# Minibinder mutations at a helical face of a Mov34/MPN/PAD-1 family protein

A tryptophan, the second of an adjacent pair, marks the site examined here on a Mov34/MPN/PAD-1 family protein from Alicyclobacillaceae. Beside it runs a helix bearing several aliphatic side chains. Every structure and outcome below is computed, and none rests on a binding measurement.

Target sequence: MISWSKCAHLPPWWTSMSGEVLAHLQQALPNEAAGLVMARSDYIFFYKLPVLATRVAFQLTPDHVLKLGTRLAENGEVILSTVHSHPNGRLGMSALDGSLAWWSNDHLLVSFDLVTTSHVISFYKSQLLWPDG

Starting binder, 85 residues: MNRKMKKEVKKFIKLLKKAWKTGSISEEEIEEIVKYARKFAKNPAGRQILALVFYAIEQRAEENGRNSEFWKQLAKLVKKAAKKQ

Structure prediction before any mutation:
Amino acid sequence: MISWSKCAHLPPWWTSMSGEVLAHLQQALPNEAAGLVMARSDYIFFYKLPVLATRVAFQLTPDHVLKLGTRLAENGEVILSTVHSHPNGRLGMSALDGSLAWWSNDHLLVSFDLVTTSHVISFYKSQLLWPDG
Amino acid sequence: MNRKMKKEVKKFIKLLKKAWKTGSISEEEIEEIVKYARKFAKNPAGRQILALVFYAIEQRAEENGRNSEFWKQLAKLVKKAAKKQ
């Protein structure tokens, strides 16, 4: 079970990274796009996720996700935040976004309005309730 | 992440890929996977790796994996094993 809590403030890394993140998400319009904000040693960077996407959803292949897991281990990297877009302007995280809650506690969402060419940036924390075993 | 954990993650993923390819897994291999999962669940970096592995297992099951119900049951077992104290 997943609980999403909207944050009052954007994360500290957003200011320096926003141009790169928005460019990636905008380039995929009208389809969803995704990425990760990651850290390695003393620096934070944006990792573009190669997703199979539609206007309302995205999906990664299992092989790419396993390669990502290996990469985290080999490079000593950590995921600071997920990032994805809602081209249809929908605010808020959905049940379809539920798998992302397992990847990080922090999540950045960009909701686009394709008519006005504007966007809204939202930041969420996730809380997981592991099934009792 | 230290050198030992890097090697353990590689062994863990290799074991899952082998089971993926053959469509079967022994009880000894399941116990080993569960042991790794419990170890990784103890720290934030390990939990992220487990989360990525869970996602991959579930997606493979959805993409008509040879033993999709098997993989769903394995993912559930690994998630239970990752439960904190």
């Amino acid at each position: 079970m997943i609980s999403w809590s909207k944050c009052a403030h954007l994360p500290p890394w957003w200011t320096s990274m926003s141009g790169e993140v928005l460019a990636h998400l905008q380039q995929a319009l009208p389809n969803e796009a995704a990425g990760l904000v990651m850290a390695r040693s003393d620096y934070i960077f944006f990792y573009k996720l190669p997703v199979l996407a539609t206007r309302v959803a995205f999906q990664l292949t299992p092989d790419h996700v396993l390669k990502l897991g290996t990469r985290l281990a080999e490079n000593g990297e950590v995921i600071l935040s997920t990032v994805h877009s809602h081209p249809n302007g929908r605010l808020g995280m959905s049940a379809l976004d539920g798998s992302l809650a397992w990847w990080s506690n922090d999540h950045l969402l960009v909701s686009f309005d394709l008519v006005t060419t504007s966007h809204v940036i939202s930041f969420y924390k996730s809380q997981l309730l592991w099934p009792d075993g | 992440m230290n050198r030992k954990m890097k090697k353990e993650v590689k062994k863990f993923i290799k074991l899952l890929k082998k089971a993926w390819k053959t469509g079967s897994i022994s009880e000894e291999e399941i116990e080993e996977i569960v042991k790794y999962a419990r170890k990784f669940a103890k720290n934030p970096a390990g939990r992220q790796i487990l989360a990525l592995v869970f996602y991959a297992i579930e997606q493979r099951a959805e993409e008509n994996g040879r033993n999709s119900e098997f993989w769903k049951q394995l993912a559930k077992l690994v998630k239970k094993a990752a439960k904190k104290q």

Binder helix 1 lies along the target helix that runs from Pro62 to Asn75, while binder helix 3 contacts both that helix and the target's Trp102 and Trp103. Binder helix 4 reaches the target's Trp130. Each candidate carries mutations in the working design, the best binder so far, and is compared with it.

## Helix 3 against the target helix

Consider V53F with K80F, a pair predicted to leave binding about unchanged. Binder Val53 only grazes the target's Leu66, whereas Phe53 rests on Leu66 and Gly69. The salt bridge from binder Lys10 to the target's Glu74 disappears, possibly offsetting that gain. Position 80 makes no lasting contact in either form, and the starting binder remains the working design.

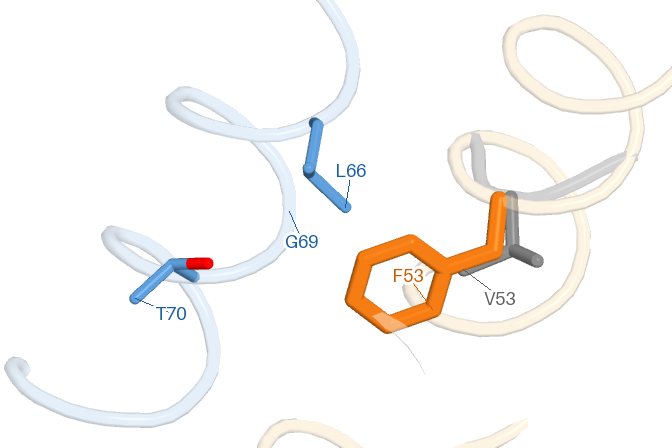
V53F near the target's Leu66, Gly69 and Thr70, with the old side chain gray, the new one orange and target residues blue. Each close-up shows one of several predicted models, with close polar atoms joined by dashes; the text follows the consensus of the predictions, so the two can differ.

The L52R and E63K variant is predicted to bind far more weakly than the working design, and it yields no reliable model of the complex. Binder Leu52 ordinarily sits among the target's Val65, Leu68, Leu72 and Trp103, while binder Glu63 touches the target's Pro62. Burying a charged arginine in that hydrophobic pocket is the likelier problem, although the mutations are not tested separately.

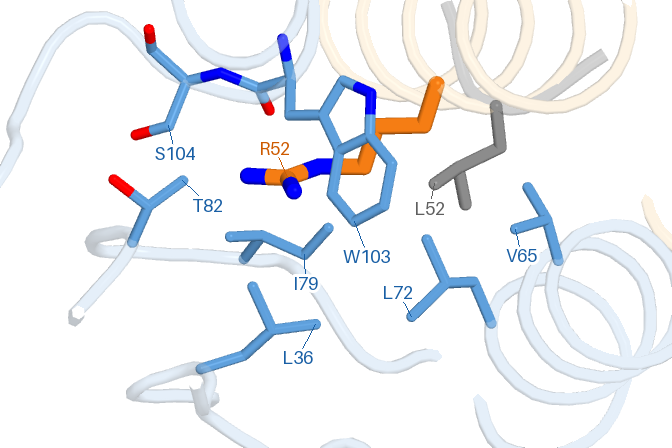
L52R, overlaid on the earlier design's pose, among the target's Val65, Leu72, Ile79 and Trp103.

Given I49V, V53I and A56E, the candidate is expected to fall far short in binding, and its placement on the target is uncertain. In the working design, binder Ala56 fits against the target's Pro62, Val65 and Leu66, where a glutamate would plausibly add both crowding and buried charge. Shortening binder Ile49, which touches the target's Leu72 and Ala73, or enlarging binder Val53 may also contribute.

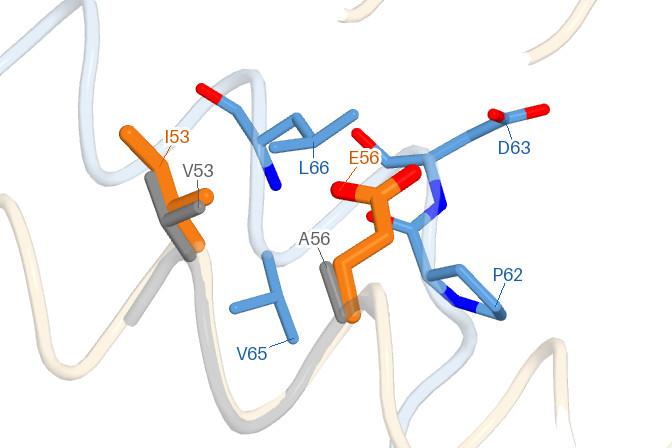
A56E and V53I, overlaid on the earlier design's pose, near the target's Pro62, Asp63, Val65 and Leu66.

Consider V9I, I49F and K79W, which together worsen predicted binding greatly and leave no dependable pose. Binder Val9 and Ile49 both rest on the target's Ala73, so enlarging them together may overfill the space between the helices. Binder Lys79 has no stable contact to lose. None of these mutations is kept.

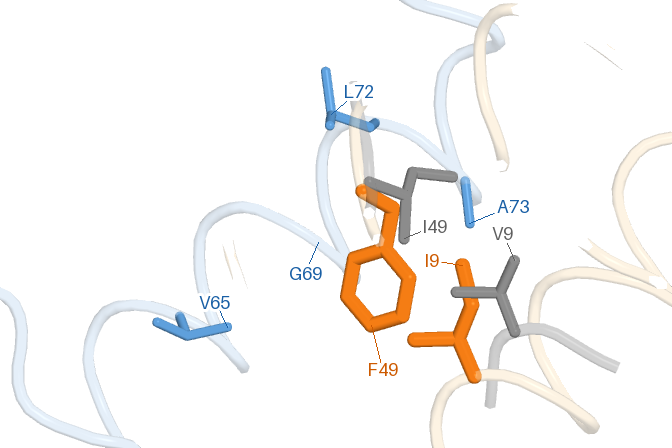
I49F and V9I near the target's Val65, Gly69, Leu72 and Ala73.

## Helix 1 and the end of the target helix

The K6R and E63M variant is predicted to bind more strongly, and it becomes the working design. Binder Arg6 retains the lysine's contact with the target's Ala73 but not with Glu74, and binder Met63 touches the target's Pro62 as the glutamate does. Binder Ile49 gains the target's Gly69, while other contacts lapse, including the salt bridge from binder Lys10. These shifts do not clearly explain the improvement.

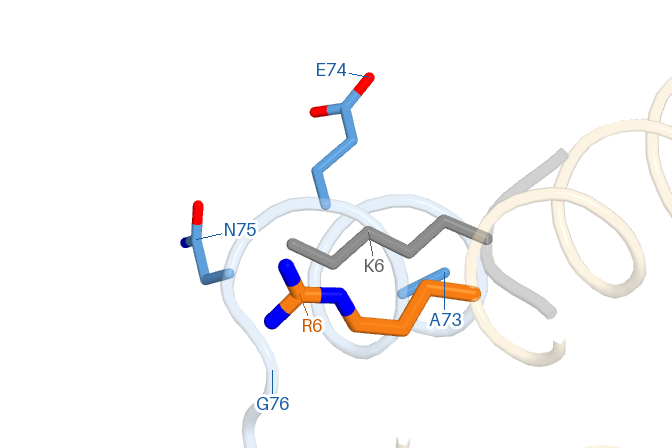
K6R beside the target's Ala73, Glu74, Asn75 and Gly76.

Given K10L, F54L and K76F, the candidate is expected to surpass the working design in binding, and all three are carried forward. Binder Lys10 by now only brushes the target, whereas Leu10 lies against the target's Thr70, Ala73 and Glu74. A compact nonpolar side chain may cover this helical surface better than a flexible, charged one. Binder Arg6 also gains a hydrogen bond to the backbone of the target's Glu74. Binder Leu54 preserves contact with the target's Trp130, and Phe76 makes no persistent contact in this model. No single mutation can be credited.

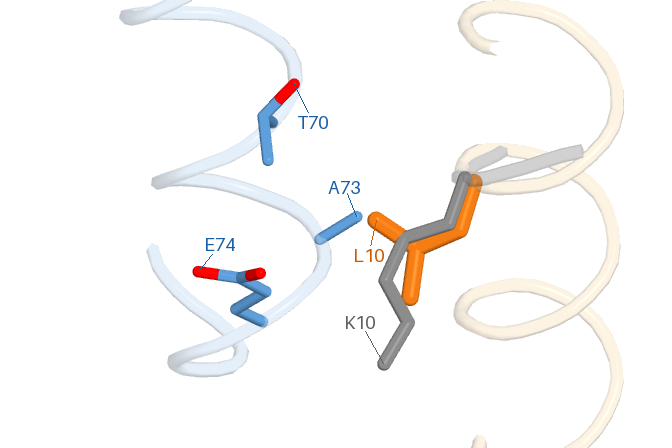
K10L against the target's Thr70, Ala73 and Glu74.

## Helix 3 and the target tryptophans

Consider A51N with V53A, which lowers predicted binding. Binder Ala51 touches the target's Trp102 and Trp103, while Asn51 keeps Trp102 and hydrogen-bonds to Trp130. Binder Ala53 no longer reaches the target's Leu66. Binder Gln48 and Tyr55 also lose hydrogen bonds to the backbone of the target's Trp103 and Leu60, respectively. The new bond apparently does not offset the losses in this combination, and the pair is dropped.

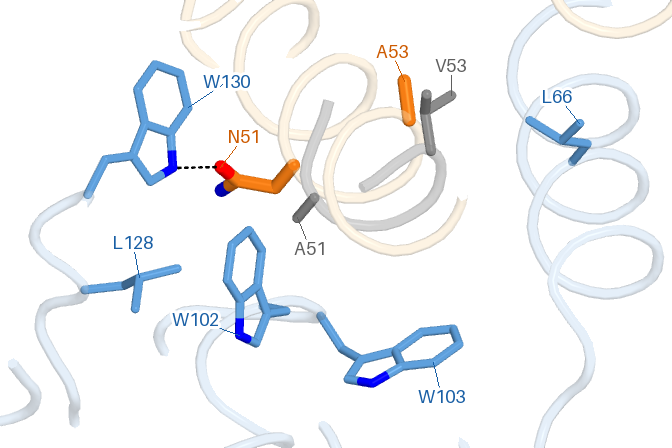
A51N and V53A with the target's Leu66, Trp102, Trp103, Leu128 and Trp130.

The L50M, L54F and R60L variant shows much weaker predicted binding. Binder Leu50 and Leu54 both touch the target's Trp130, and neither replacement does, although Phe54 reaches it in an earlier working design. Binder Leu60 sits more firmly on the target's Pro62 than the arginine, but binder Trp20 loses the target's Pro62 and Leu66. Poorer packing at both ends of the site probably outweighs the local gain.

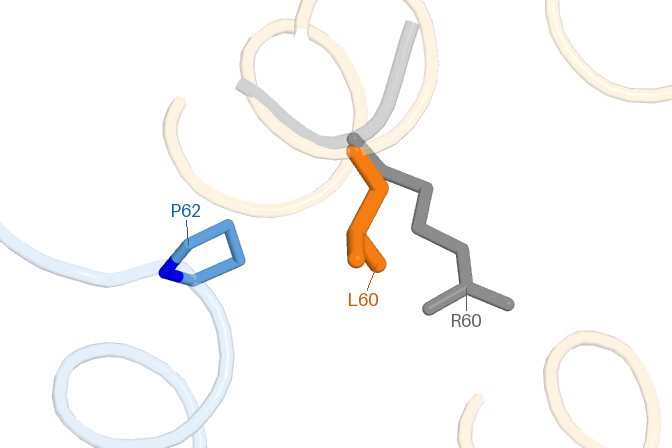
R60L beside the target's Pro62.

Given Y55L alone, the candidate is expected to fall well short in binding. Binder Tyr55 spans the target's Leu60, Val65, Ser99 and Trp103 and hydrogen-bonds to the Leu60 backbone. Leucine, shorter and without a hydroxyl, retains only Trp103. This working design therefore seems to depend on the tyrosine's reach and polar tip, and Tyr55 stays.

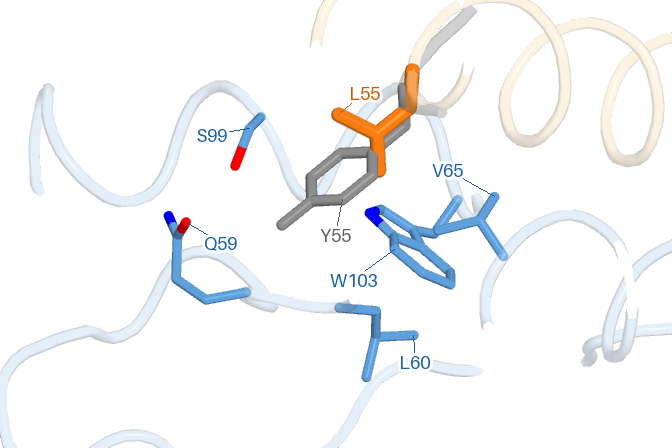
Y55L among the target's Gln59, Leu60, Val65, Ser99 and Trp103.

Consider W20F together with Y55L, a combination predicted to worsen binding, though less severely than Y55L alone. Binder Phe20 keeps the tryptophan's contacts with the target's Pro62 and Leu66. Binder Leu55 now touches the target's Val65 as well as Trp103, but still cannot supply the backbone hydrogen bond. The pair is not adopted.

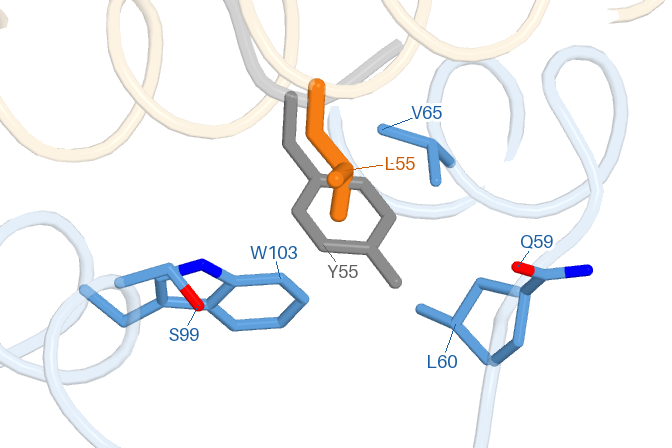
Y55L, in the candidate also carrying W20F, near the target's Leu60, Val65, Ser99 and Trp103.

## The margins of the site

The M63E variant is predicted to bind on par with the working design, which keeps Met63. Either binder side chain touches the target's Pro62, so this peripheral position seems to tolerate charge. The reversion also suggests that K6R contributes more than E63M to their earlier joint gain.

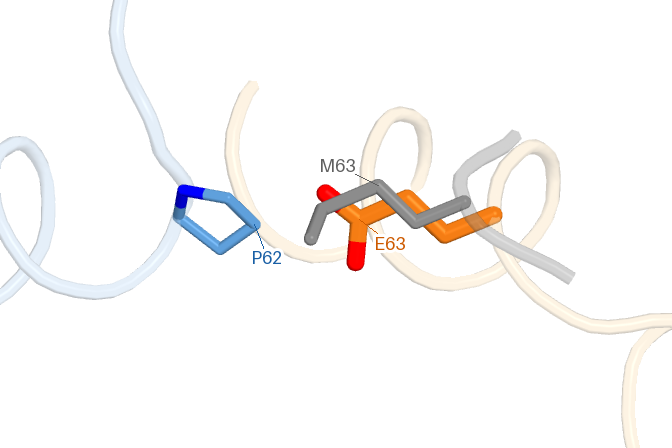
M63E beside the target's Pro62.

Given L10Y, R47W and L54M, predicted binding falls far below that of the working design. Binder Arg47 scarcely reaches the target, whereas Trp47 leans on the target's Trp102 and hydrogen-bonds to its backbone. However, binder Tyr10 gives up the target's Thr70 and Ala73, keeping only Glu74, and binder Met54 and Ala82 both lose the target's Trp130. The added aromatic contact apparently cannot replace the close fit of the leucines.

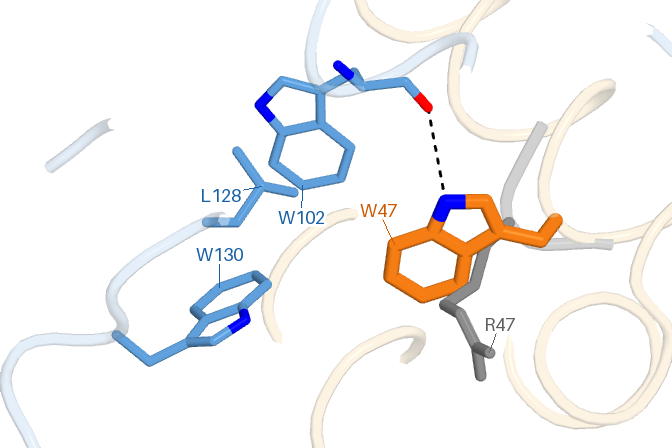
R47W near the target's Trp102, Leu128 and Trp130.

Consider W20F on its own, which improves predicted binding and enters the working design. Binder Phe20 covers the same target residues as the tryptophan, Pro62 and Leu66, and binder Ile13 now reaches Leu66 too. The smaller ring may let helix 1 settle closer to this nonpolar patch. Because binder Arg6 loses its hydrogen bonds to the target backbone, the contacts give only a partial explanation.

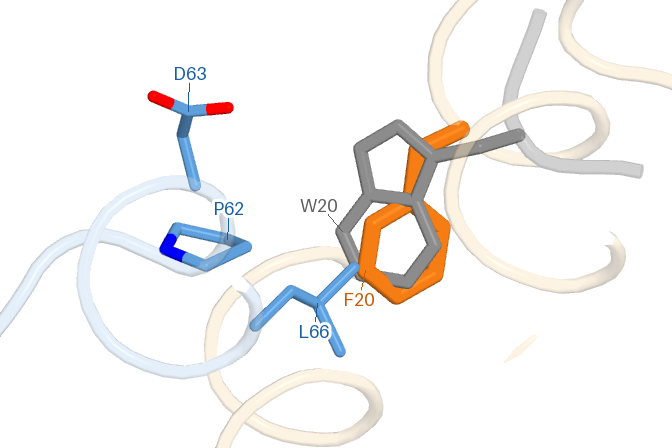
W20F beside the target's Pro62, Asp63 and Leu66.

## The target's C-terminal loop and the helix 1 face

The A51N, E58F and K79I variant shows stronger predicted binding, and it becomes the working design. Binder Glu58 and Lys79 make no sustained contact, whereas Phe58 lies on the target's Trp102 and Pro131, and Ile79 on the target's Trp130 and Pro131. Binder Asn51 again trades contact with the target's Trp103 for a hydrogen bond to Trp130, and binder Arg6 regains its backbone bonds. Binder Gln48 and Tyr55 lose the same bonds as in the earlier A51N candidate. Since that candidate fares worse, the new nonpolar cover on the target's rings is the likelier source of the gain, though nothing isolates it.

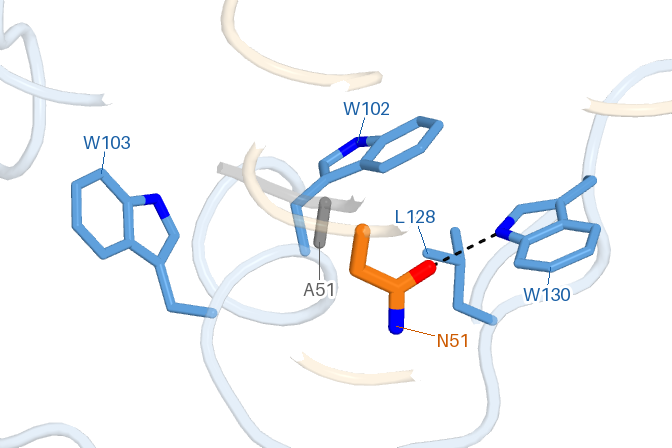
A51N among the target's Trp102, Trp103, Leu128 and Trp130.

Given I13T, F76L and A82I, the candidate is expected to bind far less well. Binder Thr13 exchanges packing on the target's Leu66 and Gly69 for a hydrogen bond to Thr70. Binder Phe76 by now lies across the target's Pro131, Asp132 and Gly133, which Leu76 fails to hold, and binder Ile82 loses the alanine's contact with the target's Trp130. Binder Leu50 and Asn51 also lose Trp130, suggesting a broader loosening of the target loop.

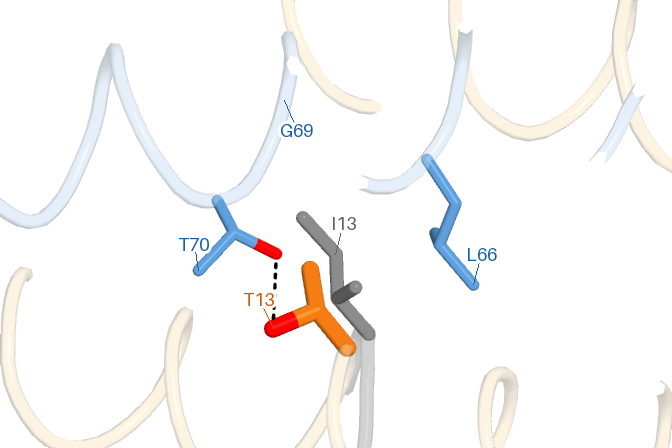
I13T near the target's Leu66, Gly69 and Thr70.

Consider M1F with F20Y, which weakens predicted binding. Binder Phe1 settles on the target's Leu72, Ala73 and Gly76, improving on the methionine's glancing contact. Binder Tyr20, however, loses the target's Leu66 and only skims Pro62 and Asp63. Binder Ile13 also loses Leu66, and binder Lys17 loses its hydrogen bond to the target's Thr70. The added hydroxyl may suit this patch poorly, and both mutations are dropped.

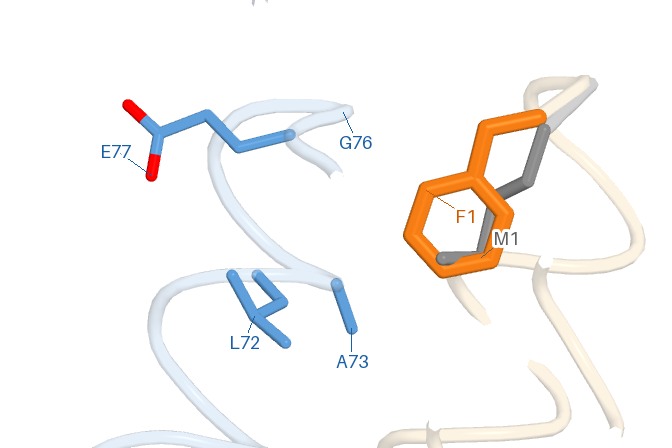
M1F near the target's Leu72, Ala73, Gly76 and Glu77.

The I13L variant is predicted to bind about as well as the working design. Binder Leu13 keeps the target's Gly69 and exchanges Leu66 for Thr70. Either aliphatic shape seems adequate here, and Ile13 is retained.

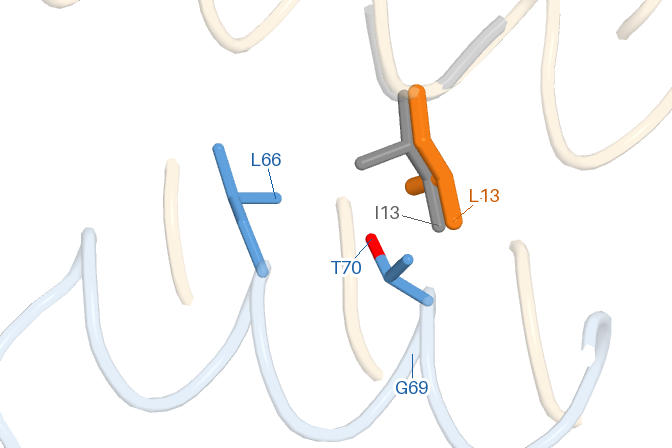
I13L against the target's Leu66, Gly69 and Thr70.

## Around the target's Pro62

Given K7Q, R60K and R66K, the candidate is expected to match the working design in binding and does not replace it. Binder positions 7 and 66 stay clear of the target, and binder Lys60 touches the target's Pro62 as the arginine does. These conservative changes leave the contacts essentially intact.

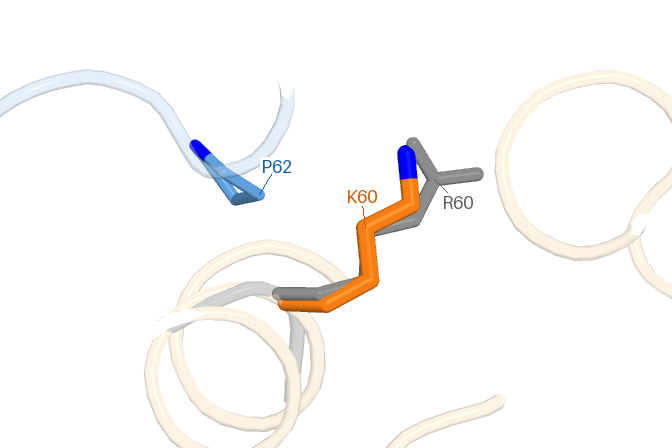
R60K beside the target's Pro62.

Consider Y55L, R60K and M63E, which together leave predicted binding about level. Binder Lys60 and Glu63 both keep the target's Pro62. Binder Tyr55 at this stage hydrogen-bonds to the backbone of the target's Phe58. Leu55 gives up that bond and the target's Ser99, but holds the target's Val65, Trp102 and Trp103. The milder effect than in earlier Y55L candidates may reflect this fuller packing and the added support around the target's Pro131. The working design is unchanged.

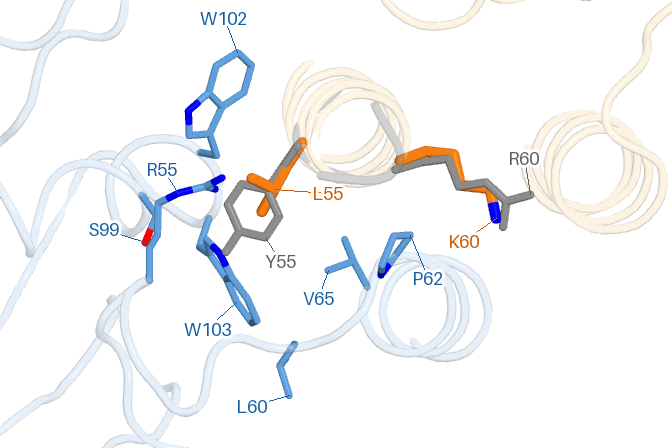
Y55L and R60K near the target's Leu60, Pro62, Val65, Ser99, Trp102 and Trp103.

## What the target favors

The best design overall carries K6R, K10L, W20F, A51N, F54L, E58F, E63M, K76F and K79I. It is predicted to bind far better than the starting binder, with a confidently modelled interface.

Its sequence is: MNRKMRKEVLKFIKLLKKAFKTGSISEEEIEEIVKYARKFAKNPAGRQILNLVLYAIFQRAEMNGRNSEFWKQLAFLVIKAAKKQ

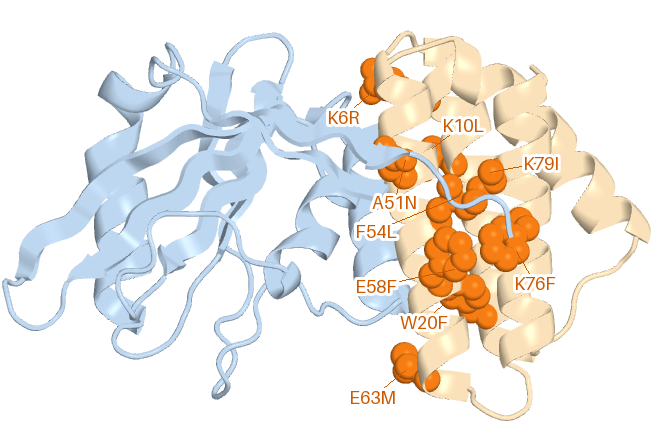
The whole final complex, with the target pale blue, the binder pale orange and side chains that differ from the start as orange spheres.

The predictions favor closely fitted nonpolar side chains along the target helix. These include leucine at binder position 10, isoleucine or leucine at 13, and phenylalanine rather than tryptophan at 20, with Arg6 bonding to the target backbone at the helix end. On binder helix 3, they favor keeping Ile49, the hydrophobic Leu52 against the target's Val65 and Trp103, and the small Ala56.

The target's Trp102, Trp130 and Pro131 offer a second surface, covered by binder Leu50, Leu54, Phe58, Phe76, Ile79 and Ala82, with a hydrogen bond from Asn51. Tyrosine is the safer choice at binder position 55, since leucine matches it only in a candidate with this surface more fully covered. Binder position 60 accepts arginine or lysine, and 63 accepts methionine or glutamate.

Although tested only in combinations, the changes that the predictions argue against are charge at binder positions 52 and 56, added bulk at 9, 10, 49 and 82, and hydroxyl groups at 13 and 20. A new hydrogen bond or aromatic contact appears to be a poor trade when established packing is lost with it.